Researcher: This site on phosphoglycerate kinase from Pseudomonadota mixes greasy side chains with arginines and lysines. How does a binder cover the one kind while accommodating the other?

The target is: MSVIKMTDLDLAGKRVFIRADLNVPVKDGKVTSDARIRASLPTIELALKQGAKVMVTSHLGRPTEGEYNEEFSLLPVVNYLKDKLSNPVRLVKDYLDGVDVAEGELVVLENVRFNKGEKKDDETLSKNTLHCVTCS

The starting 92-residue minibinder is: EVFYDEELGVWVLLAKDENGEPRILFFENPIKYIYADGYSEEDPVPAENGVINITIILEESEEAEELEKDLRDFARIVSRLLGIDIRLRIIR

Predicted complex (target, then binder):
């Protein structure tokens, strides 16, 4: 067993970023299957319990990149999380200019696929020093 | 520093931005292995400009291609928000 676990970390006041898979089915503004969200909850809850400043990223569906589309908003997932968590939870849409996150607060960043321009900019920085080595 | 938490099924990356502020990244499955090349202590000179080199070895699965896309999106956004340059090398 590893001696180091997430519970061994001191996350209080720290900025914590979680790549989560919150791509769940949504119909009429409501989550219709929560299995993937429930799989992420233990990690999220542990970070929040320690008083971390928690940010979660995910995509949802396949929107046209760079275009906001209410059908693919993560708002239904945020509403689900508000019902499951006692900690403050909110959706932030304008996060590329910075995000204020309180200790013990969960901020869900709006569907990352809406940011076509920022994807291109970040990809340019990645291309200068990063390449995807052929896999398999 | 990188480690895997078996109970939660997540990889944990302990990083610092270019100002030395701690940033903590969690990567959910299915990742076979992660290590930070420029941060691995095998080469103790950190990259200037807050660069962090990460190699991710994915488990073979029908979902690996979509996971690679998600990881690149995550790295892009986190690099913007943390003020660091996360460079990914993904092997699958």
């Amino acid at each position: 067993m590893s001696v180091i676990k997430m519970t061994d970390l001191d996350l209080a006041g720290k900025r914590v970023f979680i790549r989560a898979d919150l791509n769940v089915p949504v119909k009429d503004g409501k989550v219709t299957s929560d299995a993937r969200i429930r799989a992420s909850l233990p990690t999220i809850e542990l970070a929040l319990k320690q008083g971390a400043k928690v940010m979660v990223t995910s995509h949802l569906g396949r929107p046209t990149e760079g275009e906001y589309n209410e059908e693919f908003s993560l708002l239904p997932v945020v509403n689900y999380l508000k019902d499951k968590l006692s900690n403050p939870v909110r959706l932030v849409k304008d996060y590329l200019d910075g995000v204020d996150v309180a200790e013990g607060e969960l901020v869900v960043l709006e569907n990352v696929r809406f940011n076509k321009g920022e994807k291109k900019d970040d990809e340019t920085l990645s291309k200068n020093t990063l390449h995807c080595v052929t896999c398999s | 520093e990188v480690f895997y938490d078996e109970e939660l099924g997540v990889w944990v990356l302990l990083a610092k931005d270019e100002n030395g502020e701690p940033r903590i990244l969690f990567f959910e499955n299915p990742i076979k292995y992660i290590y930070a090349d420029g941060y691995s202590e095998e080469d103790p000179v950190p990259a200037e400009n807050g660069v962090i080199n990460i190699t991710i070895i994915l488990e073979e699965s029908e979902e690996a291609e979509e996971l690679e896309k998600d990881l690149r999106d995550f790295a892009r956004i986190v690099s913007r928000l943390l003020g660091i340059d996360i460079r990914l090398r993904i092997i699958r």

Modeller: It pairs its third strand with a target strand and lays its first helix alongside. None of these binders has been made or assayed, so structures and outcomes alike are predictions. Each step makes a replacement in the incumbent, the best design so far.

Researcher: Binder E68, in the first helix, only grazes target C132. Where does E68M land relative to the incumbent?

Modeller: Below it, in the predictions. No reliable pose emerges, and that faint original contact doesn't explain the loss.

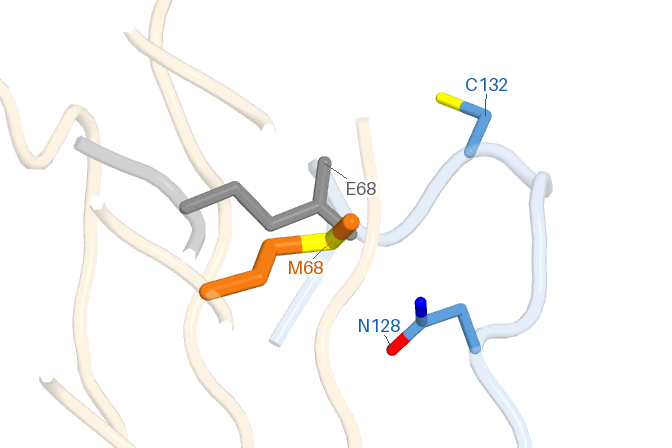
E68M near target N128 and C132, with the old side chain gray, the new one orange and target residues blue. Throughout, dashed lines are the polar contacts of just the one model drawn; the text goes by what most predictions agree on, which may be fewer bonds.

Researcher: L25, in the third strand, rests against target F17. Is L25V going to bind worse?

Modeller: Yes, it is predicted to. Its pose is uncertain, but the shorter valine may struggle to reach the ring.

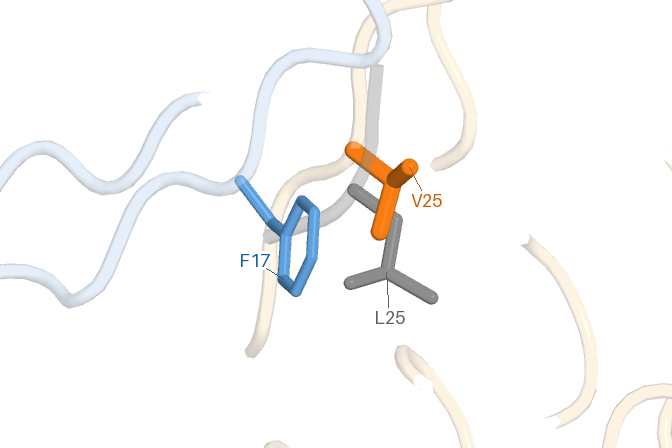
L25V beside target F17.

Researcher: Helix residue D70 forms salt bridges with target R19 and R113 and a hydrogen bond with H59. How does D70N bind compared with the incumbent?

Modeller: More weakly, as modelled, with no dependable pose. Asparagine keeps the size but drops the charge, which probably matters between two arginines.

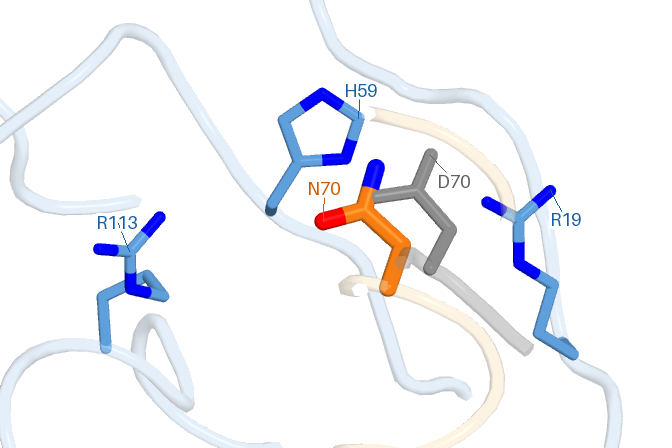
D70N with target R19, H59 and R113.

Researcher: I77, in the same helix, sits against target Y95 and V112. How does predicted affinity change with I77K?

Modeller: It falls sharply. The pose is unresolved, though pushing a charge into a hydrophobic contact is a likely cost.

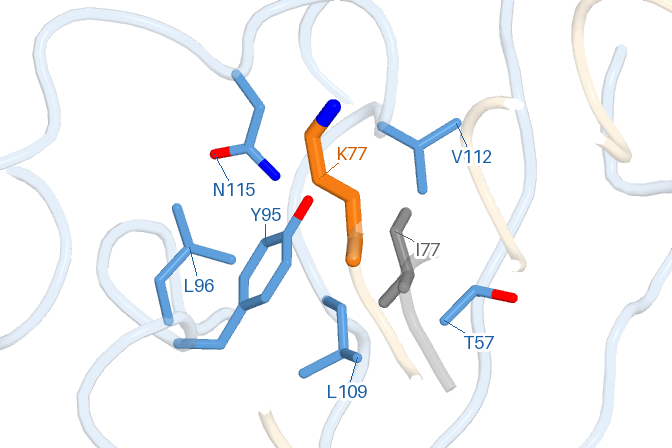
I77K among target residues including Y95, L96 and V112.

Researcher: Loop residue P44 has no steady contact with the target. Suppose P44Y were present. Would the binder be poorer?

Modeller: No, it is predicted to be far better, and becomes the incumbent. Tyrosine merely brushes target K14. Elsewhere, binder D70 settles against target H59, and binder I24 loses target V16. These small changes hardly explain the gain; replacing proline may also let the loop relax.

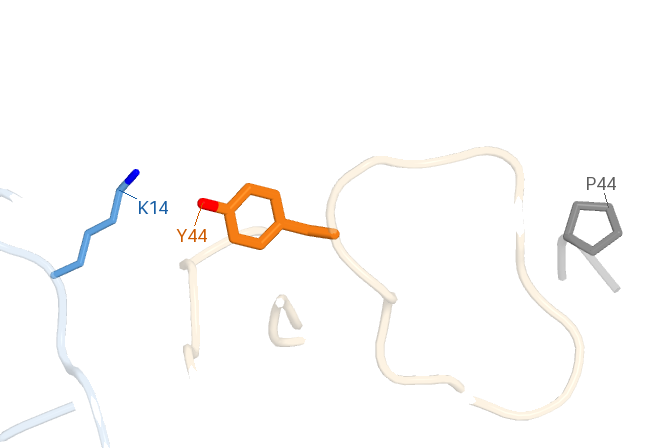
P44Y near target K14, with the old binder laid onto the new pose.

Researcher: I24, in the third strand, touches target L11 and K14, with backbone hydrogen bonds to R15 and F17. Where does I24W land?

Modeller: Below the incumbent in predicted binding. Tryptophan adds target V16, but the backbone bond to R15 goes, as do contacts elsewhere, including binder E7's salt bridge to target K5. The bulky ring may disturb the strand pairing.

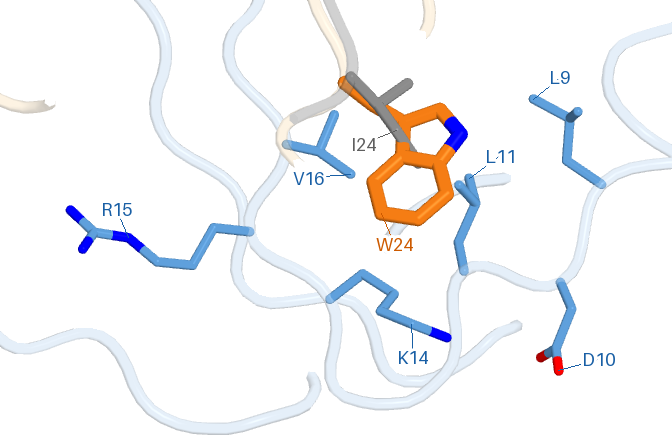
I24W among target residues including L11, K14, R15 and V16.

Researcher: L14, in the second strand, leans on target L9. Is L14T going to bind worse?

Modeller: No, about equally by prediction, so the incumbent stays. Threonine still meets L9, perhaps through its methyl group.

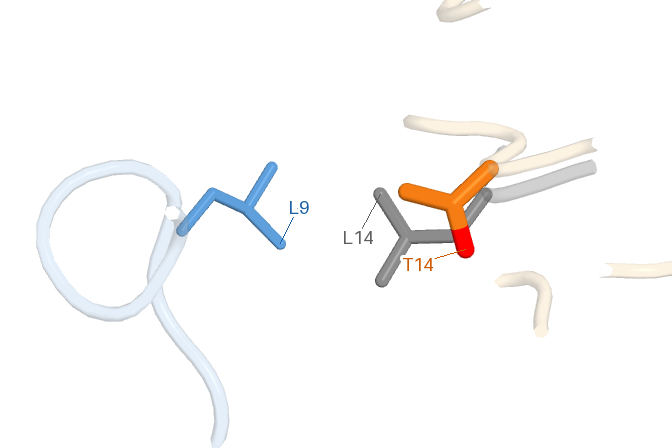
L14T beside target L9.

Researcher: F3, in the first strand, covers target I4, K5 and L9. Describe how F3N binds compared with the incumbent.

Modeller: It is expected to bind more weakly. Asparagine keeps only I4, and although binder E1 and F26 pick up target I4 and L9 respectively, a small amide seems a poor substitute for a broad nonpolar ring.

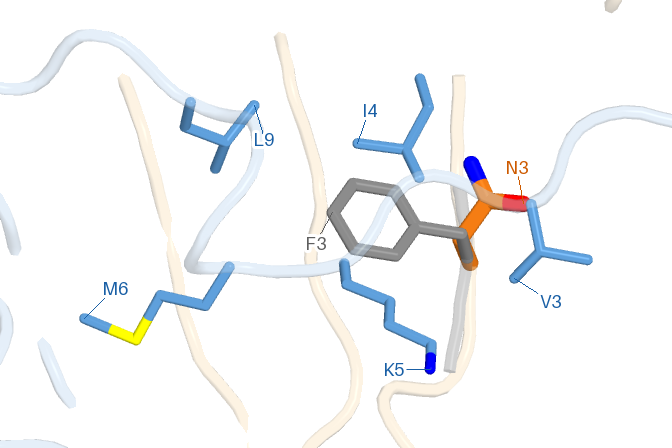
F3N with target V3, I4, K5, M6 and L9.

Researcher: Helix residue F74 contacts target F17, I18, R19 and T57. What does F74L do to predicted affinity?

Modeller: It falls. Leucine retains F17 and R19 but loses I18 and T57, and the pose shifts. The ring probably fills a space that leucine cannot.

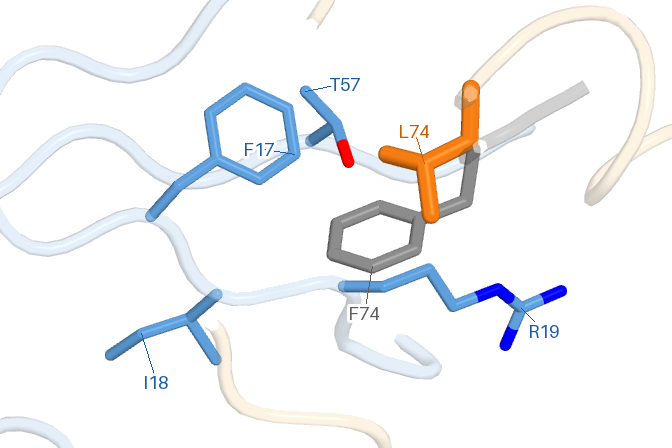
F74L with target F17, I18, R19 and T57.

Researcher: Back at L14, against target L9, suppose L14N were present. Would binding be poorer?

Modeller: Yes, the prediction is poorer. Asparagine scarcely reaches L9. Since threonine is tolerated, the position seems to need some nonpolar contact, though not leucine's full bulk.

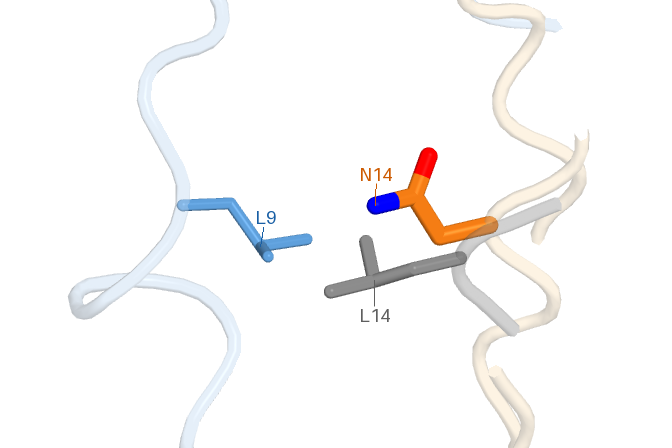
L14N beside target L9.

Researcher: F26, in the third strand, nestles against target M6, V16, I18 and T43, with backbone bonds to F17 and R19. Where does F26I land?

Modeller: Above the incumbent in the predictions, so it is carried forward. Isoleucine keeps all those contacts, while binder V12, R23 and I24 gain contact with target M6, R15 and V16 respectively. A compact, beta-branched residue suits a strand and may let its neighbours sit closer.

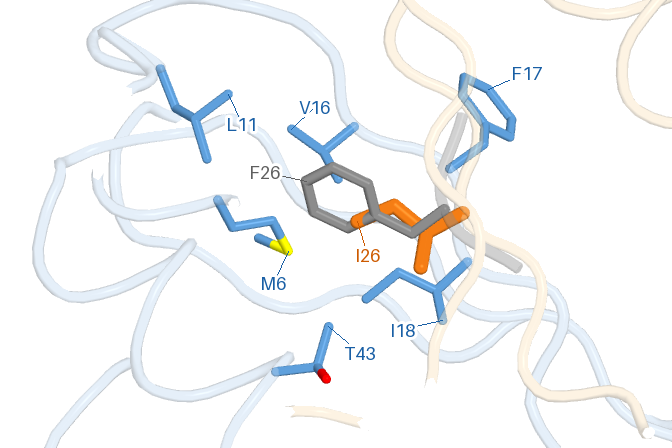
F26I among target residues including M6, V16, I18 and T43.

Researcher: Helix residue S79 makes no lasting target contact. Is S79I going to bind worse?

Modeller: Yes, worse as computed. Isoleucine reaches target N128 and L130, and nearby binder arginines gain contacts too, while binder V12 loses target M6. The contacts don't clearly explain the decline.

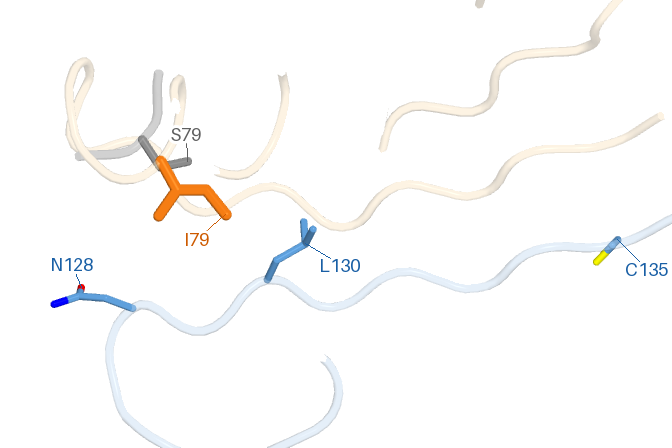
S79I near target N128, L130 and C135.

Researcher: R23, in the third strand, lies against target R15, which is also positive. How does R23F bind compared with the incumbent?

Modeller: Far more tightly, by prediction, and it becomes the incumbent. Phenylalanine contacts both R15 and F17 of the target. Relief of charge repulsion or the new packing could be responsible; this step cannot separate them.

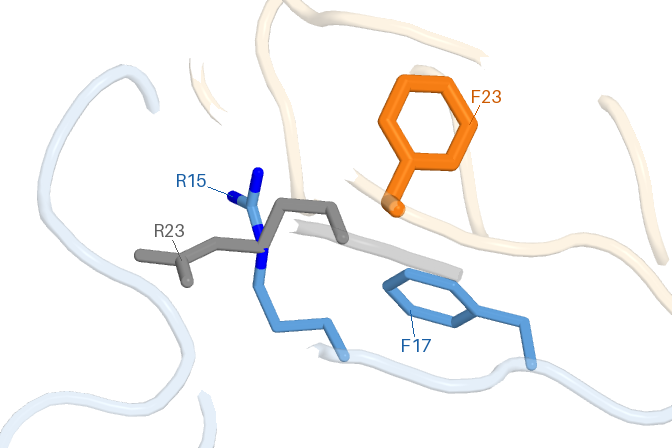
R23F with target R15 and F17.

Researcher: With F23 now against target R15 and F17, how does predicted affinity respond to F23S?

Modeller: It holds about steady, and F23 stays. Serine only skims those residues, although binder L81 gains contact with both. That suggests the earlier gain comes mainly from removing arginine, with little need for the ring.

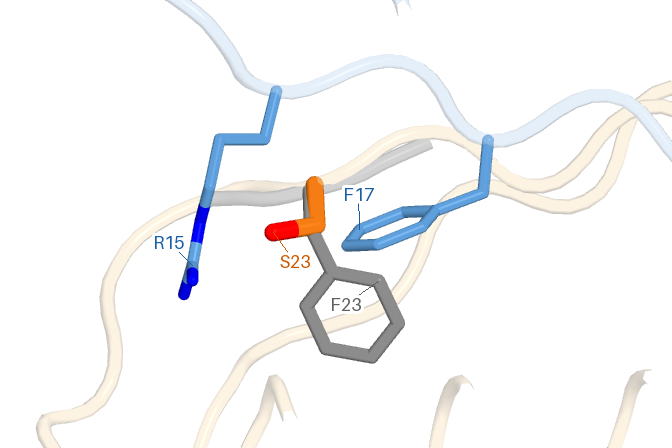
F23S with target R15 and F17.

Researcher: Helix residue D73 touches target V112 and forms a salt bridge with R113. Would D73L make a poorer binder?

Modeller: No, one modelled as about equally good, so the incumbent stands. Leucine lies against both residues, and binder E66 gains a backbone hydrogen bond with target R113. These may offset the lost salt bridge.

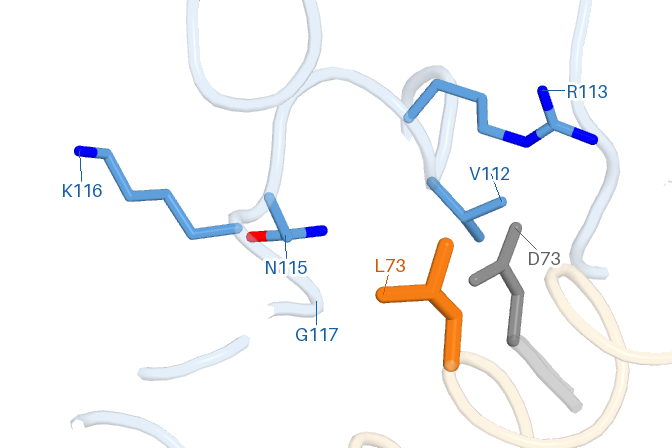
D73L near target residues including V112, R113 and N115.

Researcher: L25 still rests against target F17. Where does L25F land?

Modeller: Below the incumbent, as predicted. The F17 contact remains, but binder D73 loses its bridge to target R113, and binder L81 loses target V99. With valine also worse, leucine's size and shape seem to fit best.

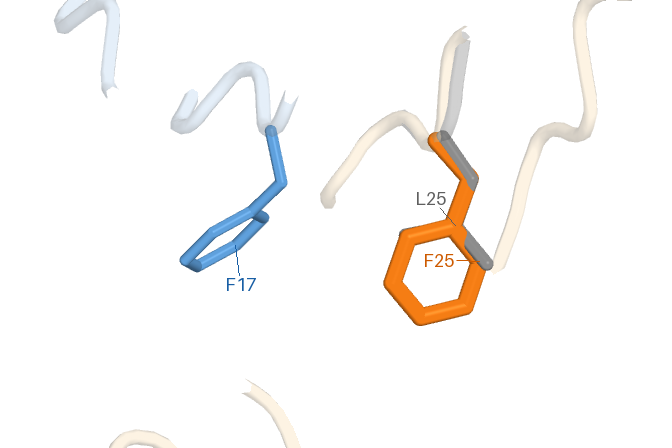
L25F beside target F17.

Researcher: Which design is best overall?

Modeller: P44Y+F26I+R23F, predicted to bind far better than the start, with a confidently modelled interface.

Its sequence is: EVFYDEELGVWVLLAKDENGEPFILIFENPIKYIYADGYSEEDYVPAENGVINITIILEESEEAEELEKDLRDFARIVSRLLGIDIRLRIIR

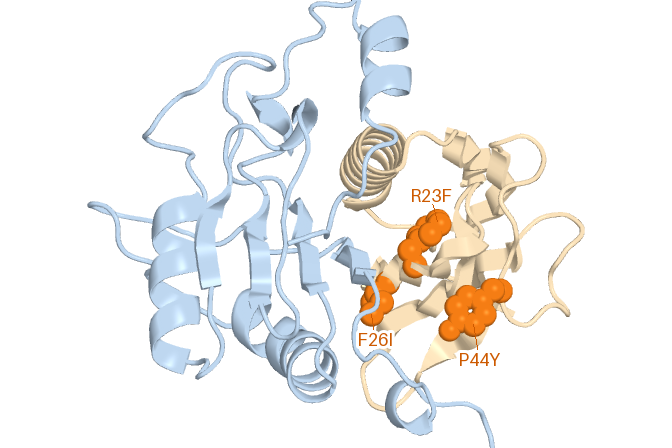
The final complex, with the target pale blue, the binder pale orange and the side chains of P44Y+F26I+R23F as orange spheres.

Researcher: What does this target want from a binder?

Modeller: The predictions favor a strand pairing with target R15 to R19 and carrying medium-sized aliphatic residues: binder I24, L25 and I26. Aromatic rings do worse at those positions but are preferred at binder 3 and 74, where they span several target residues. In the helix, the predictions favor a negative charge at 70 and a hydrophobic residue at 77. Tyrosine at 44 and glutamate at 68 are preferred for less clear reasons.

Binder position 14 accepts leucine or threonine, 73 aspartate or leucine, and 23 phenylalanine or serine. The predictions argue against positive charge at 23 or 77, asparagine at 3, 14 or 70, and isoleucine at 79, despite the extra surface it touches.